The target is the anaerobic ribonucleoside-triphosphate reductase-activating protein of Escherichia coli O157:H7. Its site is built mostly from loops and is met by a 70-residue minibinder.

Target sequence: MNYHQYYPVDIVNGPGTRCTLFVSGCVHECPGCYNKSTWRVNSGQPFTKAMEDQIINDLNDTRIKRQGISLSGGDPLHPQNVPDILKLVQRIRAECPGKDIWVWTGYKLDELNAAQMQVVDLINVLVDGKFVQDLKDPSLIWRGSSNQVVHHLR

Starting binder: QNPFSSKEFYENLIDFLNLFKDMKDSGEISQKKLSSIVRKILSRLKKKRGDISKIKKIVYEVLILGKYKN

The binder's first helix lies against target Val9, Ile11, Gly16, Thr17, Arg63 and Ile64, and its second against target Tyr7, Asp10, Ile11 and Val12. Its N-terminal loop reaches target Val12, Ile141 and Trp142. Structures and outcomes alike are computed, with a prediction rather than an assay judging each change. Every candidate is made from and compared with the template, the best design so far.

The first candidate carries p.Gln1Phe at the binder's N terminus, where glutamine only grazes target Ser139 and Ile141. The change is expected to hurt. Phe1 lies against target Val12, Asn13, Trp142 and Arg143, and forms a main-chain hydrogen bond with the last, but binder Pro3 leaves target Ile141 and Trp142. Rearranging the loop probably costs more than the ring gains.

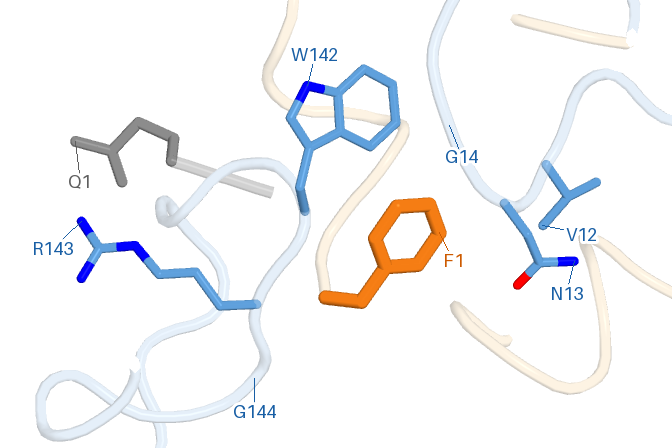
The change p.Gln1Phe near target Val12, Asn13, Trp142 and Arg143, with the old side chain gray, the new one orange and target residues blue. Here and below, any dashes link polar atoms that lie close in one sampled model; the text follows the consensus of the predictions, so the two can differ.

In the first helix, p.Phe9Trp enlarges a ring that just reaches target Ile11. It is predicted to be neutral, and the template stands. Tryptophan rests on Ile11 and hydrogen-bonds to its backbone, so added contact does not by itself make a better design.

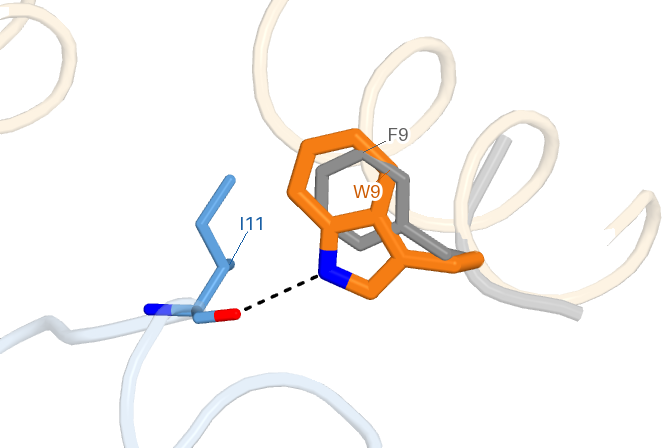
The change p.Phe9Trp beside target Ile11.

The change p.Lys40Asp reverses a charge in the second helix, where lysine has no lasting contact with the target. This candidate comes out ahead in the prediction and becomes the template. Asp40 only brushes target Tyr7, while binder Phe9 settles onto target Ile11. These contacts explain little, though an acid may ease repulsion within a helix rich in lysine and arginine.

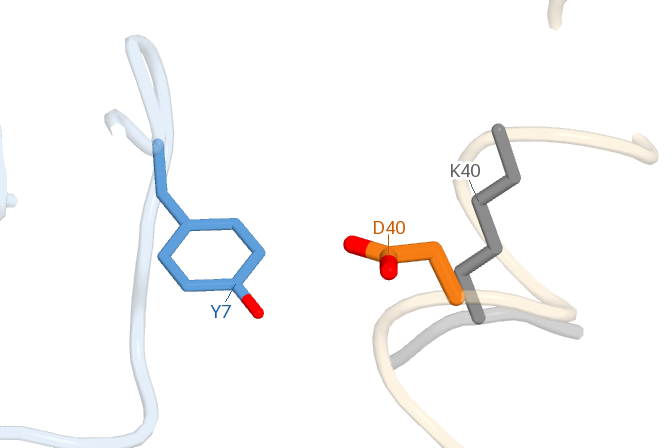
The change p.Lys40Asp beside target Tyr7.

Binder Asn12, in the first helix, sits against target Gly16 and hydrogen-bonds to its backbone. Replacing it through p.Asn12Met is predicted to weaken binding greatly. Methionine touches target Ile11 and Gly16 but makes no such bond. A long nonpolar chain is probably a poor partner for the polar backbone that a glycine leaves exposed.

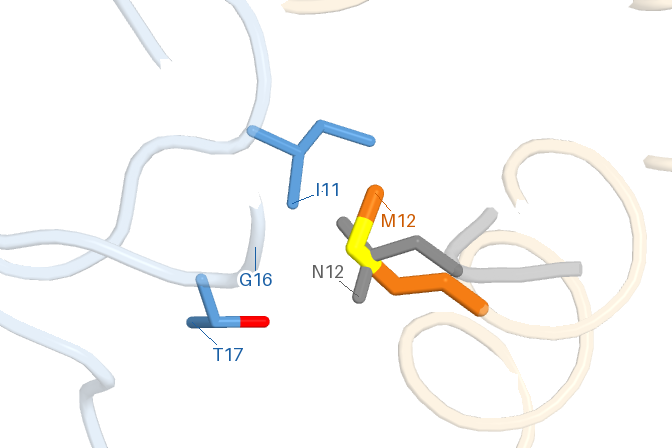
The change p.Asn12Met with target Ile11, Gly16 and Thr17.

Farther along that helix, p.Leu19Ile moves the branch point of a side chain resting on target Ile64. The change is predicted to be tolerated, without gain, and is not kept. Isoleucine holds the same contact, as might be expected from its similar size. Binder Phe20 and Met23 leave Ile64 and Asn12 loses its hydrogen bond, perhaps offset by binder Ile41 reaching target Val12.

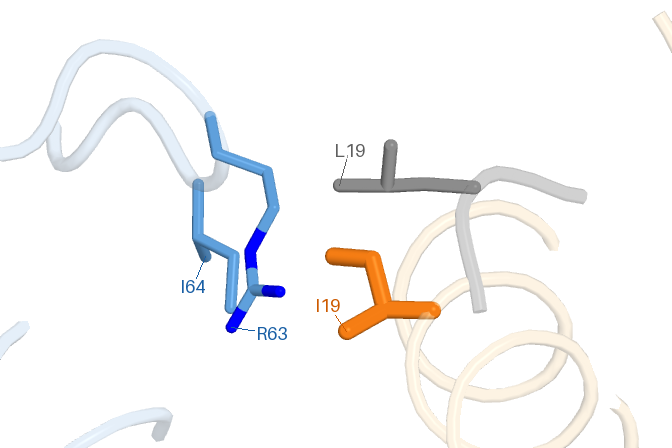
The change p.Leu19Ile near target Arg63 and Ile64.

With p.Asn12Ala, the binder side chain that bonds to target Gly16 shrinks to a methyl group. The prediction puts this candidate behind. Alanine still touches Gly16 without the hydrogen bond, and binder Phe20 and Met23 lose target Ile64. Since a small residue also falls short, polarity seems to matter here as well as size.

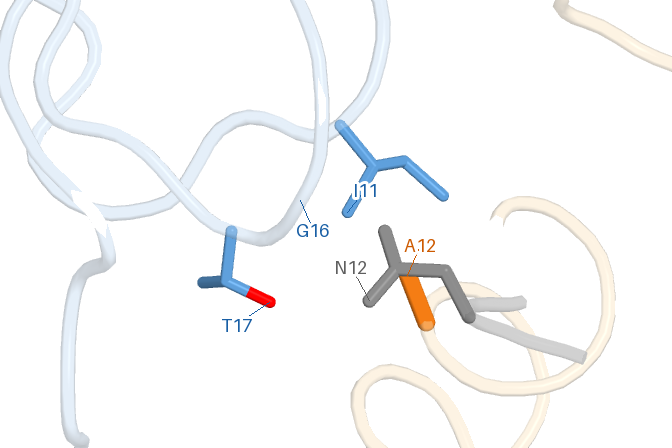
The change p.Asn12Ala with target Ile11, Gly16 and Thr17.

In the N-terminal loop, p.Asn2Ile replaces a residue that skims target Pro138 and Ser139. No real difference is predicted, and asparagine stays. Ile2 finds no steady partner. Binder Pro3 loses its contacts, while Phe4 trades target Val12 for Pro15, Trp102 and Ile141, so gains and losses may cancel.

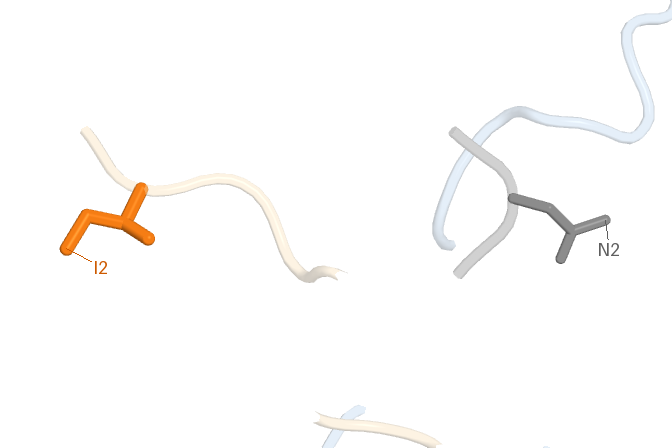
The change p.Asn2Ile, with no target residue close enough to be drawn.

The neighboring change p.Gln1Ser shortens the glutamine that lies loosely by target Ser139 and Ile141. It is expected neither to help nor to hurt, and is set aside. Serine makes equally faint contact with target Ser139, Leu140 and Ile141. Unlike phenylalanine, it leaves the contacts of binder Pro3 intact, which may be why it is tolerated.

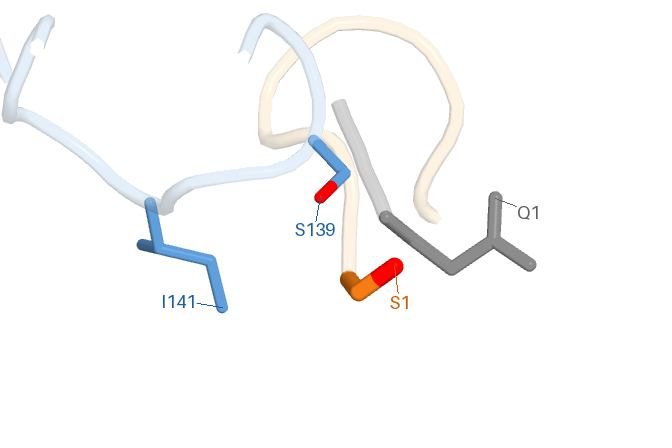
The change p.Gln1Ser near target Ser139 and Ile141.

Another candidate, p.Asn12Leu, exchanges the amide bonded to target Gly16 for a hydrocarbon of similar shape. This is predicted to be deleterious. Leucine meets target Ile11 and Gly16 with no hydrogen bond, and binder Phe4 parts from target Trp142. The near match in size again points to a preference for polarity.

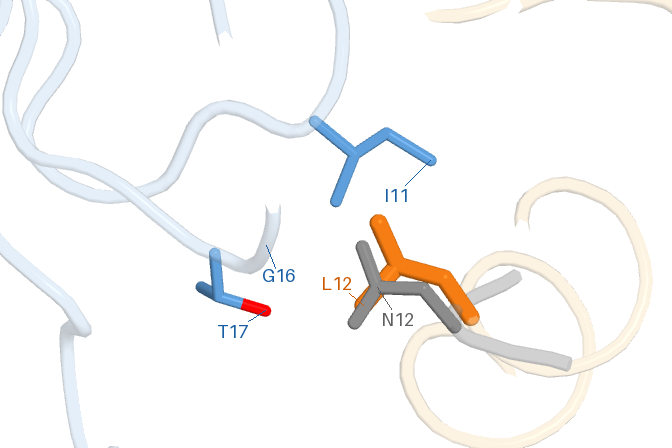
The change p.Asn12Leu with target Ile11, Gly16 and Thr17.

Binder Phe20 lies on target Val9 and Ile64 from the first helix, and p.Phe20Tyr adds a hydroxyl to its ring. Binding is predicted to weaken. Tyr20 is only in glancing contact with target Pro8 and Val9, while binder Phe16 loses target Ile11 and binder Asn12 loses target Gly16. The hydroxyl may fit poorly on this nonpolar patch and unsettle the helix, despite a new salt bridge from binder Asp22 to target Arg63.

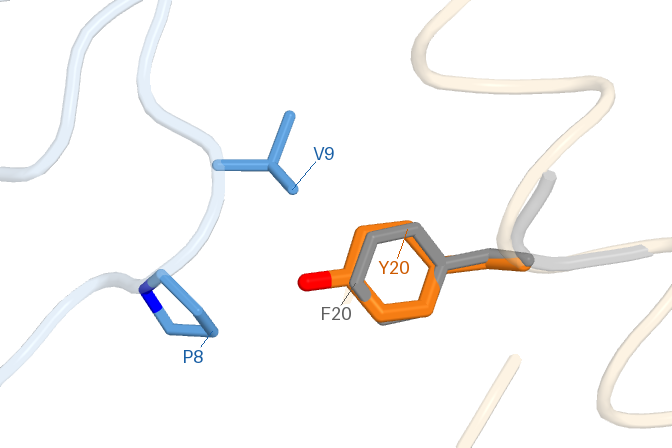
The change p.Phe20Tyr near target Pro8 and Val9.

One position earlier, p.Leu19Tyr puts an aromatic ring in place of the leucine on target Ile64. The change is predicted to be strongly advantageous and enters the template. Tyr19 spans target Val9, Arg63 and Ile64, and the longer, flat side chain plausibly covers surface that leucine and isoleucine cannot. The gain comes even though binder Phe20 and Met23 release Ile64 and Asn12 loses its hydrogen bond.

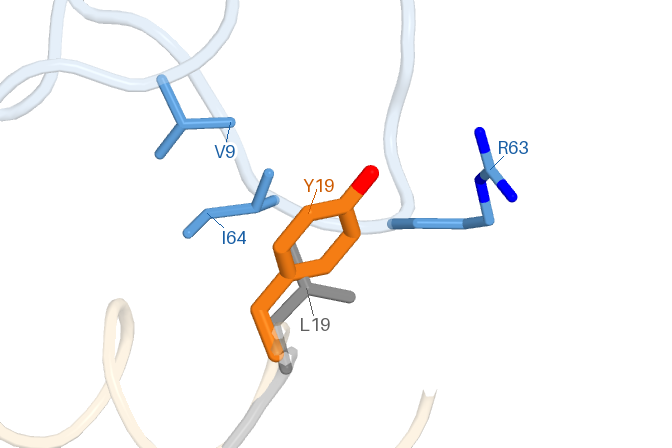
The change p.Leu19Tyr with target Val9, Arg63 and Ile64.

Back in the N-terminal loop, p.Phe4Ile removes a ring that contacts target Val12 and Trp142. The candidate comes out behind in the prediction. Isoleucine touches target Pro15 instead, and binder Pro3 slips off target Ile141. The smaller, branched side chain seems less able to anchor the loop.

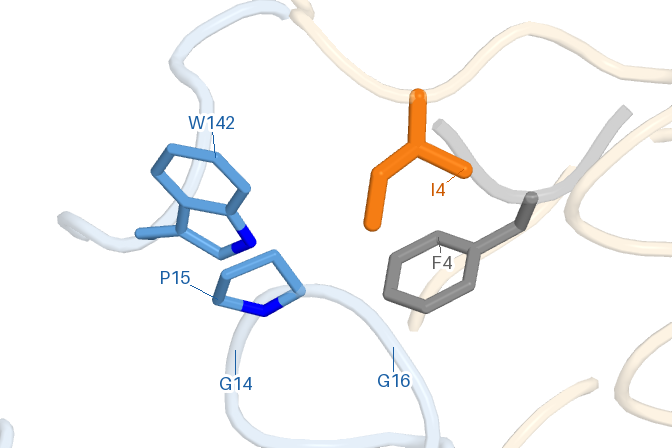
The change p.Phe4Ile near target Gly14, Pro15, Gly16 and Trp142.

In the present template, binder Asn12 touches target Gly16 without bonding to it, and p.Asn12Ser shortens this side chain. The predicted effect is neutral, so asparagine remains. Serine sits lightly by target Ile11, Gly16 and Thr17. A small polar group appears sufficient, although the comparison with alanine is imperfect because the templates differ.

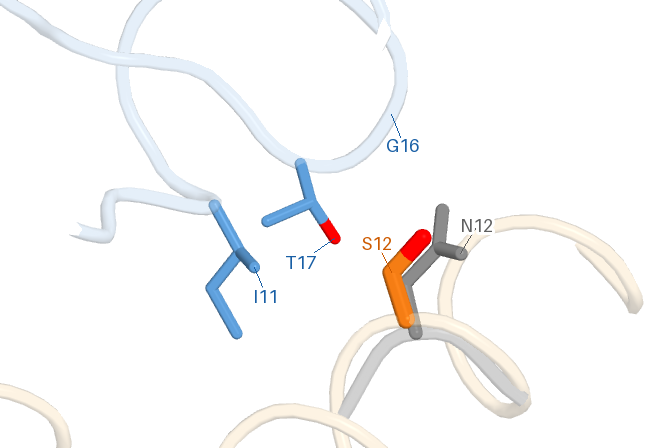
The change p.Asn12Ser with target Ile11, Gly16 and Thr17.

At the same position, p.Asn12Phe substitutes a ring for the amide next to target Gly16. It is predicted to be severely damaging. Phe12 contacts target Ile11 and Gly16, but the binder shifts: its Pro3, Phe4 and Leu13 lose target Ile141, Val12 and Ile11, respectively. With no hydrogen bond left to lose, nonpolar bulk close to the target backbone is the likely cause.

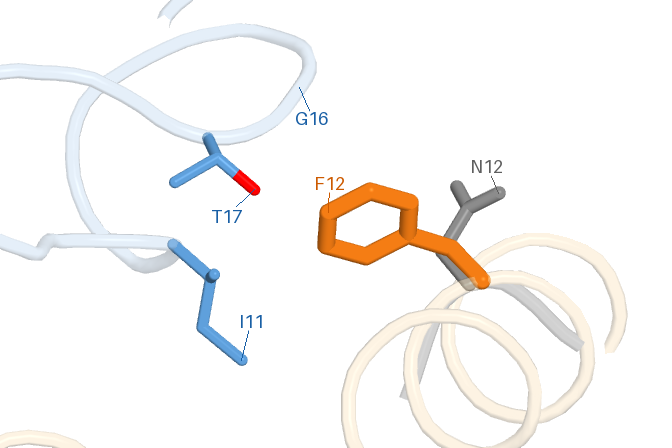
The change p.Asn12Phe with target Ile11, Gly16 and Thr17.

Binder Glu28, in the loop between the first two helices, forms a salt bridge with target Arg63. Shortening it by a methylene group, p.Glu28Asp, is expected to hurt slightly. Aspartate makes no stable contact, and binder Tyr19 also loses Arg63. The charge is conserved, but the reach apparently is not.

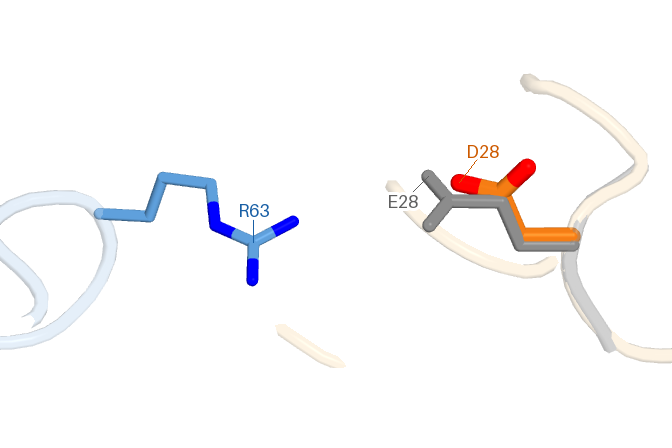
The change p.Glu28Asp near target Arg63.

In the second helix, p.Ile41Leu reshapes a side chain lying on target Ile11. It is predicted to be beneficial and is carried forward. Leucine keeps the same partner, and binder Asp40 now hydrogen-bonds to target Tyr7. Leucine suits a helix better than isoleucine and may let its neighbor settle into that bond.

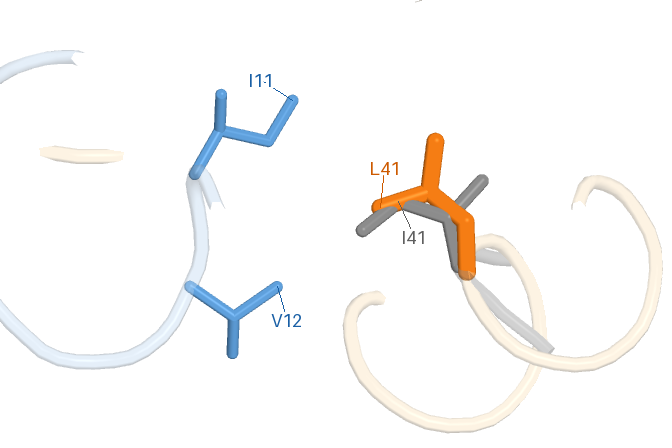
The change p.Ile41Leu near target Ile11 and Val12.

The best design combines p.Lys40Asp, p.Leu19Tyr and p.Ile41Leu. It comes out far ahead of the starting binder in the prediction, and its interface is modelled with confidence.

Its sequence is: QNPFSSKEFYENLIDFLNYFKDMKDSGEISQKKLSSIVRDLLSRLKKKRGDISKIKKIVYEVLILGKYKN

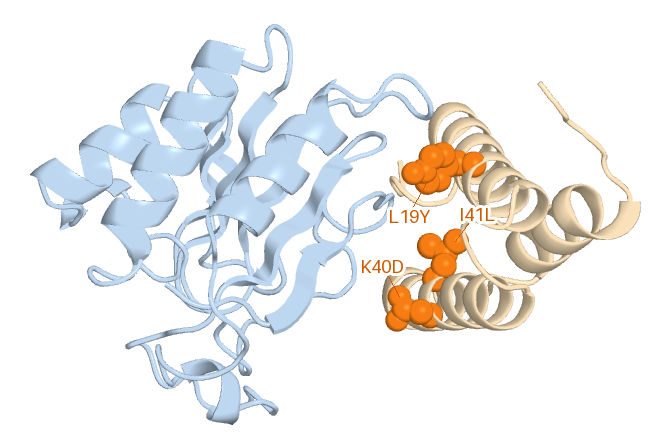
The whole final complex, with the target pale blue, the binder pale orange and the side chains that differ from the start as orange spheres.

Against this target, the predictions favor a broad nonpolar cover over Val9, Ile11 and Val12. Binder Phe16, Tyr19 and Phe20 meet the first of these; Phe9, Leu13, Phe16 and Leu41 surround the second; and Phe4, Arg44, Leu45 and Lys48 lie on the third. Within that cover, they prefer tyrosine at binder position 19, extending to target Arg63 and Ile64, phenylalanine at 4 and 20, and leucine at 41. Polar partners complete the interface: binder Glu28 with target Arg63, binder Asp40 with target Tyr7, and binder Arg44 with target Asp10. Binder position 12, facing target Gly16, fares best when small and polar, as asparagine or serine.

The predictions disfavor a nonpolar residue at binder position 12, especially methionine or phenylalanine. They also count against a hydroxyl on the ring at 20, isoleucine at 4, an N-terminal phenylalanine that rearranges the loop and, mildly, an acid at 28 too short to reach its partner.